# A helical minibinder against a 4Fe-4S cluster-binding protein

The starting design is an 83-residue minibinder that lays two helices against a loop of its target, a 4Fe-4S cluster-binding domain-containing protein from Eubacteriales.

Target: MTKDKLRLLLFDDCNRNCPGCCNRDWDLQALPLCQDYTPYRLIMLTGGEPMLYPEIIREAIAAIRRQTNVPIYLYTAMPEQLDALMPLLDGVTVTLHTPEDIPVFQSFDRTAQNLTGKSLRLNVFDEVGTVICRPEWQVKDHMRWIPNCPLPEGEVLMRYQPSKNP

Starting design: SLQGQKENLEGQIRPLEIEFNKNQKKKSKAAALKDAAEKAGDTATAAMEQARIEQLISIRQPLYDRIVALDNQKAAVERRMAQ

Folding the sequences together gives this model.
């Protein structure tokens, strides 16, 4: 089985205390440090909540781009300021956990300028309900927390070392 | 009354949301069929489902535009109600 998709944890700080958070299921300090990005055909930026420190996201993208041009995707629950990063990304996955996340996401979605041509994925937890969004979003609804957060097939989980710790 | 204006806007929004959601379910089904065709190496079916996805986006766009416009009007009424 080829492990050619990199899931890169930028850091573990998060502004949410989600009951099924995957970060609780992994030993984050034991994760191998990724220094070679060339074996992977795509790279997924994640962490706790990466949008807490957008400068670390920019730093990581720059480091990756010195080595490879494969697609880079960002995973976040905090879309408020995401539009400014979109030019550096090939796509995003935004997650809505509660109904209170809807107006925040809709404000971003309705005002964003840099979404054209990007992979746009929206994960909607069951509690959230129906979300009116641009027709281009690939919506996966009725999400539920998955115990033990198994790593999807073909993925490798590694960590990034920021220049300045968050 | 401001409450009456709000209720009228909600009445206009609801049938549009119903049609929007019906379309989104069709798009999700087309996306799943496209993914299965790609895994099977069936490039002809994958292309047909991609064209269906694009058609569904085109149909849903005016529904989205109208819902957003009505939502903006409703938000203006709600701001007046809070004063």
């Amino acid at each position: 089985m080829t492990k050619d998709k990199l899931r890169l944890l930028l850091f573990d700080d998060c502004n949410r205390n989600c009951p099924g958070c995957c970060n609780r299921d992994w030993d984050l300090q034991a994760l191998p440090l990724c220094q070679d990005y060339t074996p992977y055909r795509l790279i997924m930026l994640t962490g706790g909540e990466p949008m807490l420190y957008p400068e670390i996201i920019r730093e990581a993208i720059a480091a990756i781009r010195r080595q490879t041009n494969v697609p880079i995707y960002l995973y976040t629950a905090m879309p408020e300021q995401l539009d400014a990063l979109m030019p550096l990304l090939d796509g995003v996955t935004v997650t809505l956990h509660t109904p209170e996340d809807i107006p925040v996401f809709q404000s971003f979605d309705r005002t964003a300028q840099n979404l054209t041509g990007k992979s746009l994925r929206l994960n909607v937890f069951d509690e959230v309900g129906t979300v009116i969004c641009r027709p281009e979003w690939q919506v996966k609804d009725h999400m539920r927390w998955i115990p033990n957060c198994p790593l999807p097939e073909g993925e490798v989980l590694m960590r990034y070392q920021p220049s300045k710790n968050p | 009354s401001l409450q009456g204006q709000k209720e009228n806007l909600e009445g206009q929004i609801r049938p549009l949301e119903i049609e929007f959601n019906k379309n989104q379910k069709k798009k999700s089904k087309a996306a799943a069929l496209k993914d299965a065709a790609e895994k099977a190496g069936d490039t002809a079916t994958a292309a047909m489902e991609q064209a269906r996805i694009e058609q569904l986006i085109s149909i849903r766009q005016p529904l989205y535009d109208r819902i957003v416009a009505l939502d903006n009007q409703k938000a203006a009424v709600e701001r007046r109600m809070a004063q």

The binder's Glu17, Phe20 and Ile67 gather around target Ile132, while its Ile57, Arg60 and Gln61 meet target Pro135. Binder Tyr64 lies along the loop from Ile132 to Pro135. The target's backbone takes hydrogen bonds from binder Lys27, at Pro135 and Trp137, and from binder Arg60, at Pro135. Around these, binder Asn21 touches target Thr130, binder Gln24 touches target Val139, and binder Val68 and Asp71 meet target Arg110, the aspartate through a salt bridge.

Every structure and effect on binding here comes from computation rather than experiment. Substitutions are all in the binder, and each mutant is built on and compared with the current lead, initially the starting design.

## Along the target loop

What do Q24K, I57M and I67V do together? They are predicted to weaken binding greatly. The original side chains touch target Val139, Pro135 and Ile132, respectively, but the mutant cannot be placed reliably, so no new contacts explain the drop.

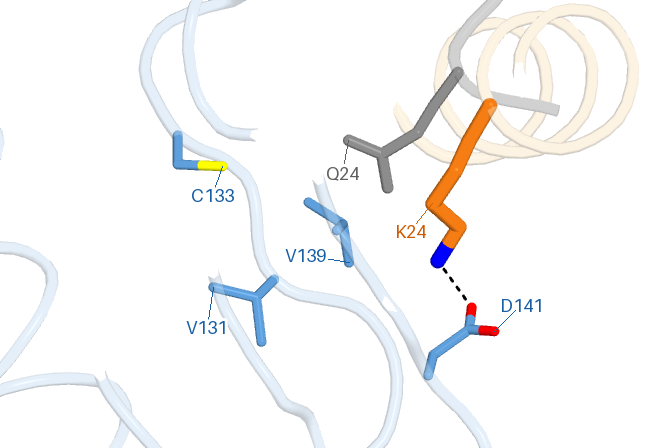
Q24K beside target Val131, Cys133, Val139 and Asp141, with the old side chain gray, the new one orange and target residues blue. Dashes in these pictures mark polar contacts in a single prediction; the discussion ignores those that don't recur across predictions.

How does a mutant with N21Q, R60Y and Y64N compare? It scores below the current lead. Gln21 still touches target Thr130, and binder Phe20 gains target Cys133, but Tyr60 lacks arginine's hydrogen bond to Pro135 and the small Asn64 only grazes the loop. Losing that bond and the broad ring at 64 probably outweighs the gain.

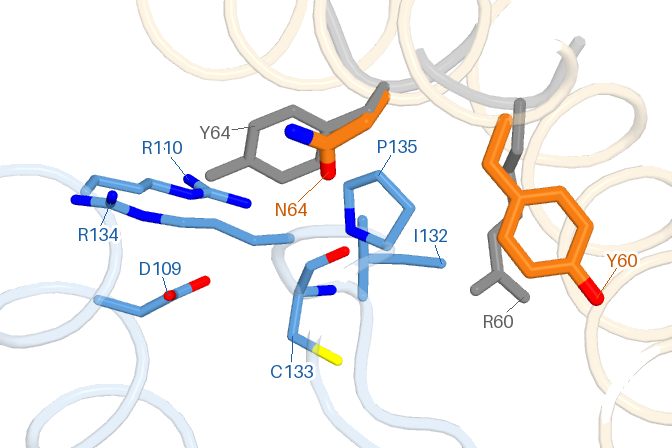
Y64N and R60Y with target Asp109, Arg110 and Ile132 through Pro135.

What about S1G with F20Y? The pair is computed to be strongly unfavorable. Ser1 has no lasting target contact, Phe20 rests on target Ile132, and the mutant has no dependable bound arrangement. The contacts leave the cause open.

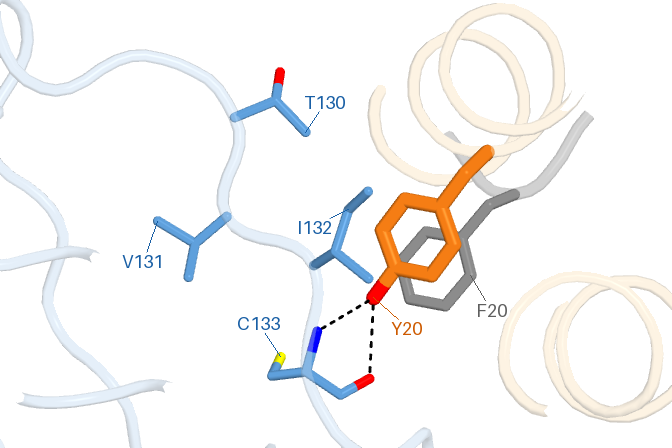
F20Y with target Thr130 through Cys133.

Where do F20I, R60Q and V68E leave the design? It becomes a much poorer predicted binder, of uncertain placement. The substitutions remove a ring from target Ile132, shorten a hydrogen-bond donor to Pro135 and put an acid by Arg110. Any of these could contribute.

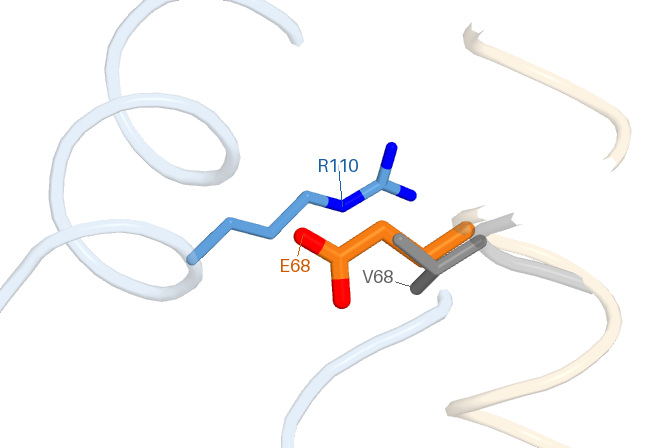
V68E near target Arg110, with the mutant laid onto the current lead's pose.

What follows from K27I, Q61Y and Y64Q? Predicted binding weakens sharply, and no clear pose emerges. Isoleucine cannot supply lysine's hydrogen bonds to the target backbone, and glutamine lacks the ring that covers the loop, both plausible costs.

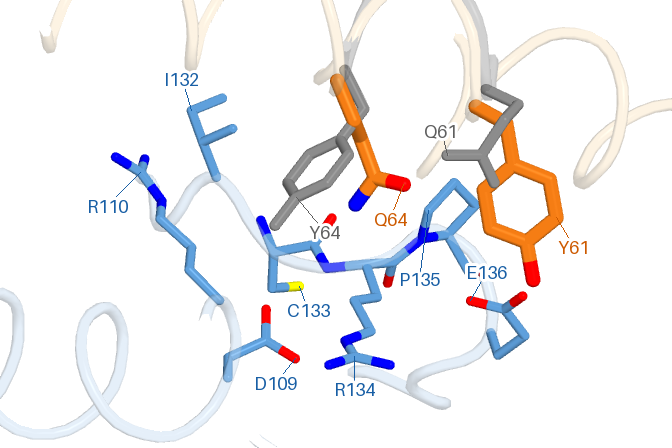
Y64Q and Q61Y, overlaid on the current lead's pose, with target Asp109, Arg110 and Ile132 through Glu136.

## Around target Thr130, Cys133 and Arg110

How do F20Y, N21M and D71E fare? They are predicted to strengthen binding greatly, and this mutant becomes the current lead. Tyr20 keeps a ring on target Ile132 and adds a hydrogen bond to the Cys133 backbone, which phenylalanine, lacking a hydroxyl, cannot make. Met21 rests on target Thr130, and Glu71 retains the salt bridge. Binder Ile57 gains target Glu136, while binder Glu17 leaves Ile132. Since F20Y fares badly alongside S1G, its effect may depend on its company.

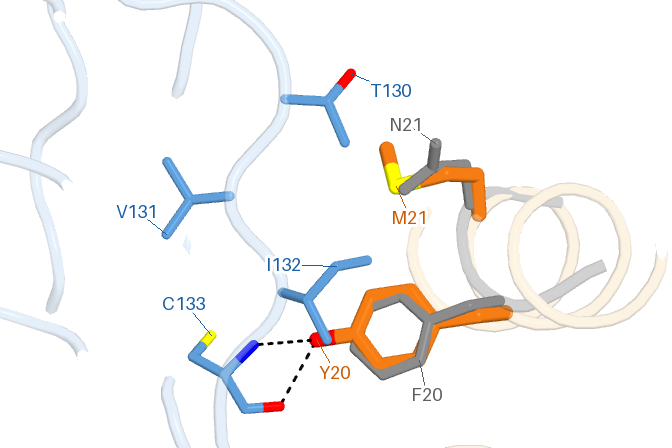
F20Y and N21M with target Thr130 through Cys133.

What if Y20F and M21N restore the earlier residues while Glu71 stays? This mutant scores far below the current lead. Asn21 hydrogen-bonds to target Thr130, but the Cys133 bond disappears, along with binder Lys27's bond to Pro135 and binder Ile57's contact with Glu136. Tyr20 and Met21 therefore matter as a pair, though their shares are unresolved.

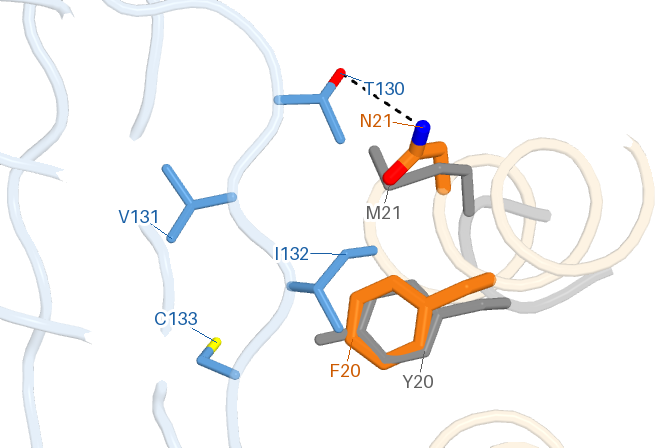
Y20F and M21N with target Thr130 through Cys133.

What is the effect of A31S with E71Y? It is computed to be very unfavorable, with no trustworthy placement. Ala31 only brushes target Gln138, so losing the charge that pairs with target Arg110 seems the likelier cause.

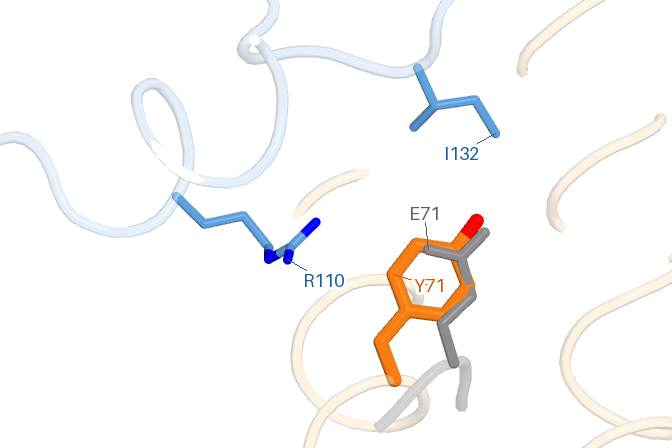
E71Y with target Arg110 and Ile132.

## Around target Pro135 and Glu136

How does the design respond to Q24L, I57L and Q61Y? It is a far poorer predicted binder. Tyr61 gains packing and a hydrogen bond with target Glu136, but Leu57 loses that residue and Leu24 leaves target Val139. Binder Lys27 and Arg60 also lose their bonds to the target backbone, which the new bond apparently cannot replace.

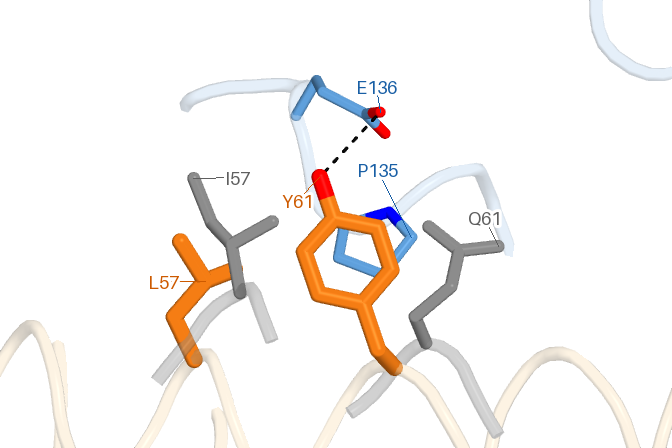
Q61Y and I57L with target Pro135 and Glu136.

And I57E combined with E71I? The mutant scores far lower and has no reliable pose. An acid replaces a hydrophobic side chain beside target Pro135 and Glu136, possibly repelling the latter, and isoleucine cannot form a salt bridge with target Arg110.

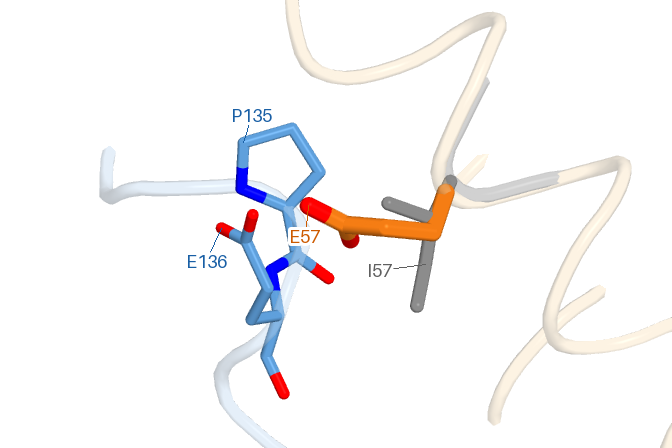
I57E near target Pro135 and Glu136, superimposed on the current lead's pose.

What comes of K27N, Q61Y and V68E? They are predicted to weaken binding severely, leaving the binder's position in doubt. Asparagine may be too short to reach the target backbone as lysine does, although the substitutions facing target Pro135 and Arg110 could also be responsible.

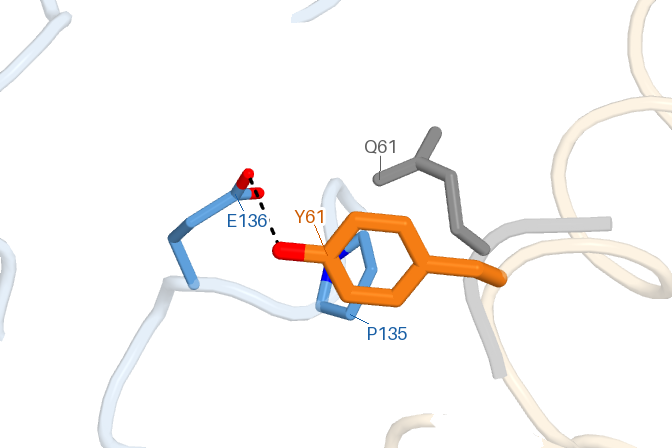
Q61Y with target Pro135 and Glu136.

## From target Ile132 to the neighboring strand

How do Y20W, S28L and I57V compare with the current lead? They are computed to be highly unfavorable. Trp20 spreads over target Val131, Ile132 and Cys133 without tyrosine's hydrogen bond. Leu28, like serine, only skims the target, the smaller Val57 loses target Glu136, and binder Gln24 leaves Val139. A wider ring seems not to offset these losses.

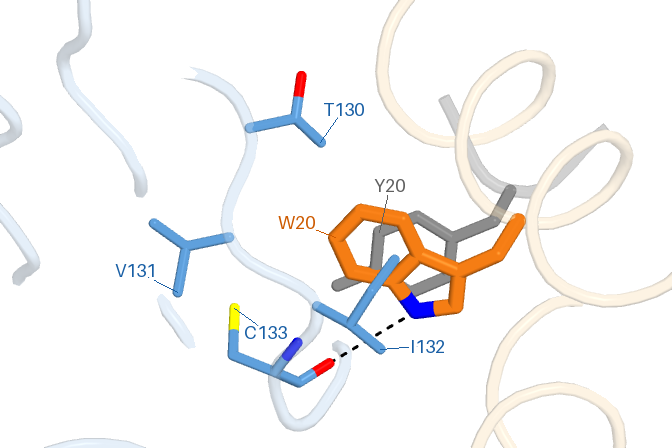
Y20W with target Thr130 through Cys133.

What happens with R60H and Y64W? The result is a poorer predicted binder. Trp64 keeps the loop contacts and reaches target Arg110, binder Glu17 and Met21 gain Ile132, and binder Gln24 bonds to the backbone of target Val131. However, His60 lacks the bond to Pro135, and binder Val68 loses Arg110. The kind of contact may matter more than the amount.

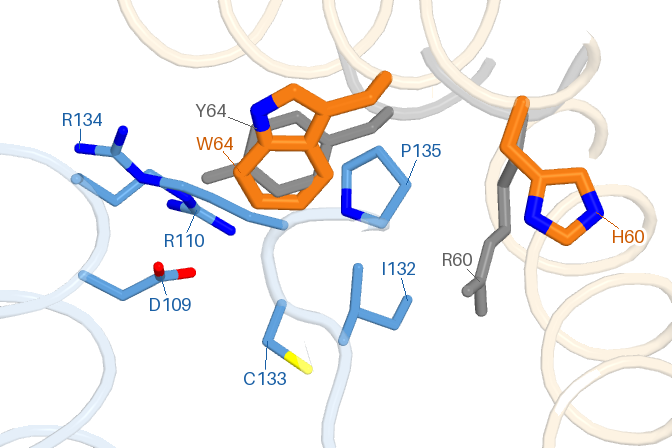
Y64W and R60H with target Asp109, Arg110 and Ile132 through Pro135.

Where does Y20F with E71V stand? It scores far below the current lead. Phe20 still meets target Ile132, which binder Glu17 regains, but the Cys133 hydrogen bond and Arg110 salt bridge vanish. Binder Lys27 also lets go of Pro135, and binder Val68 of Arg110. The missing polar links are a likely explanation.

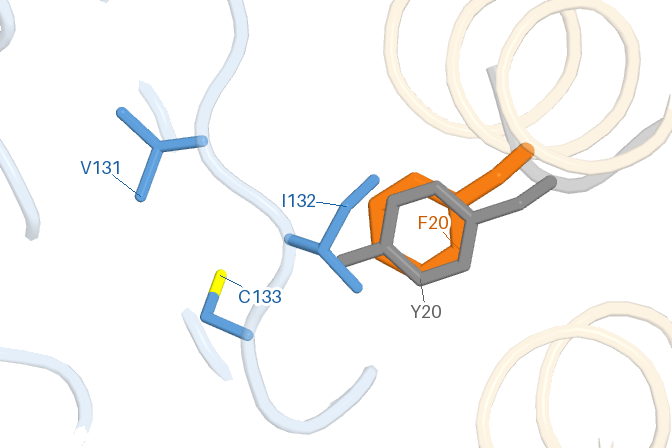
Y20F with target Val131, Ile132 and Cys133.

What do A31E and E71D bring? They are predicted to strengthen binding, and both are carried forward. Glu31 lies against target Gln138, which alanine scarcely reaches, while the shorter Asp71 keeps the Arg110 salt bridge. The added strand contact may explain the gain, but neither substitution is tested alone.

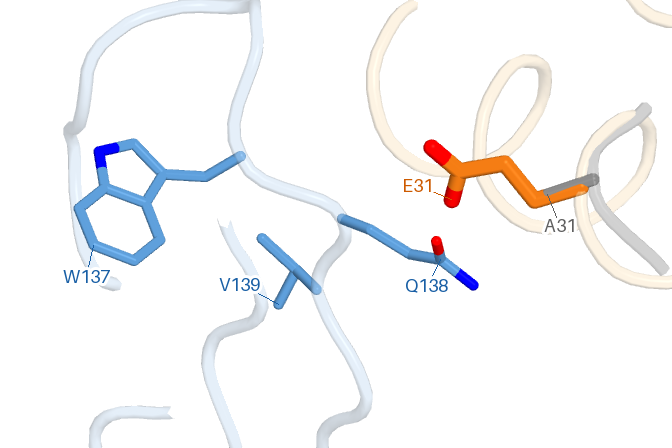
A31E with target Trp137, Gln138 and Val139.

## What this target wants

That last mutant is the best predicted binder of the series. It scores far above the starting design and differs from it by F20Y, N21M and A31E.

Final design: SLQGQKENLEGQIRPLEIEYMKNQKKKSKAEALKDAAEKAGDTATAAMEQARIEQLISIRQPLYDRIVALDNQKAAVERRMAQ

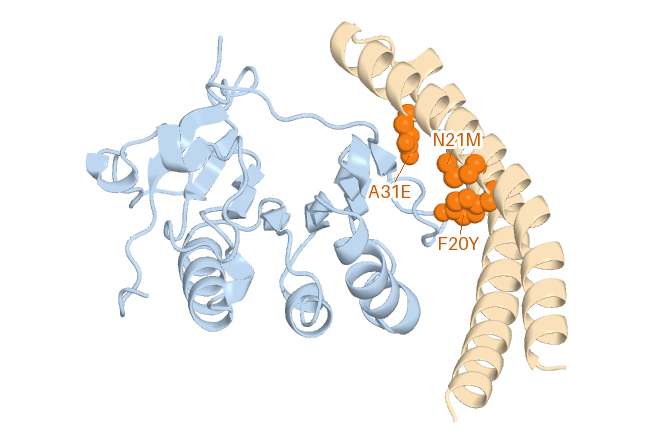
The whole final complex, with the target pale blue, the binder pale orange and side chains that differ from the start as orange spheres.

The predictions favor a binder that covers the target loop and hydrogen-bonds to its backbone. On the first helix, that means Tyr20 at target Ile132 and Cys133, paired with Met21 at Thr130, and a long donor, Lys27, for Pro135 and Trp137. Along the target strand, binder Gln24 touches Val139, Ser28 bonds to that residue's backbone, and Glu31 reaches Gln138.

On the second helix, they favor Ile57, Arg60 and Gln61 around target Pro135, Tyr64 along the loop, hydrophobic Ile67 and Val68 against target Ile132 and Arg110, and an acid at 71 for the salt bridge. They disfavor combinations that remove this acid, shrink Tyr64, or give up backbone hydrogen bonds for extra bulk. Because every mutant carries several substitutions, these preferences for individual positions remain inferences.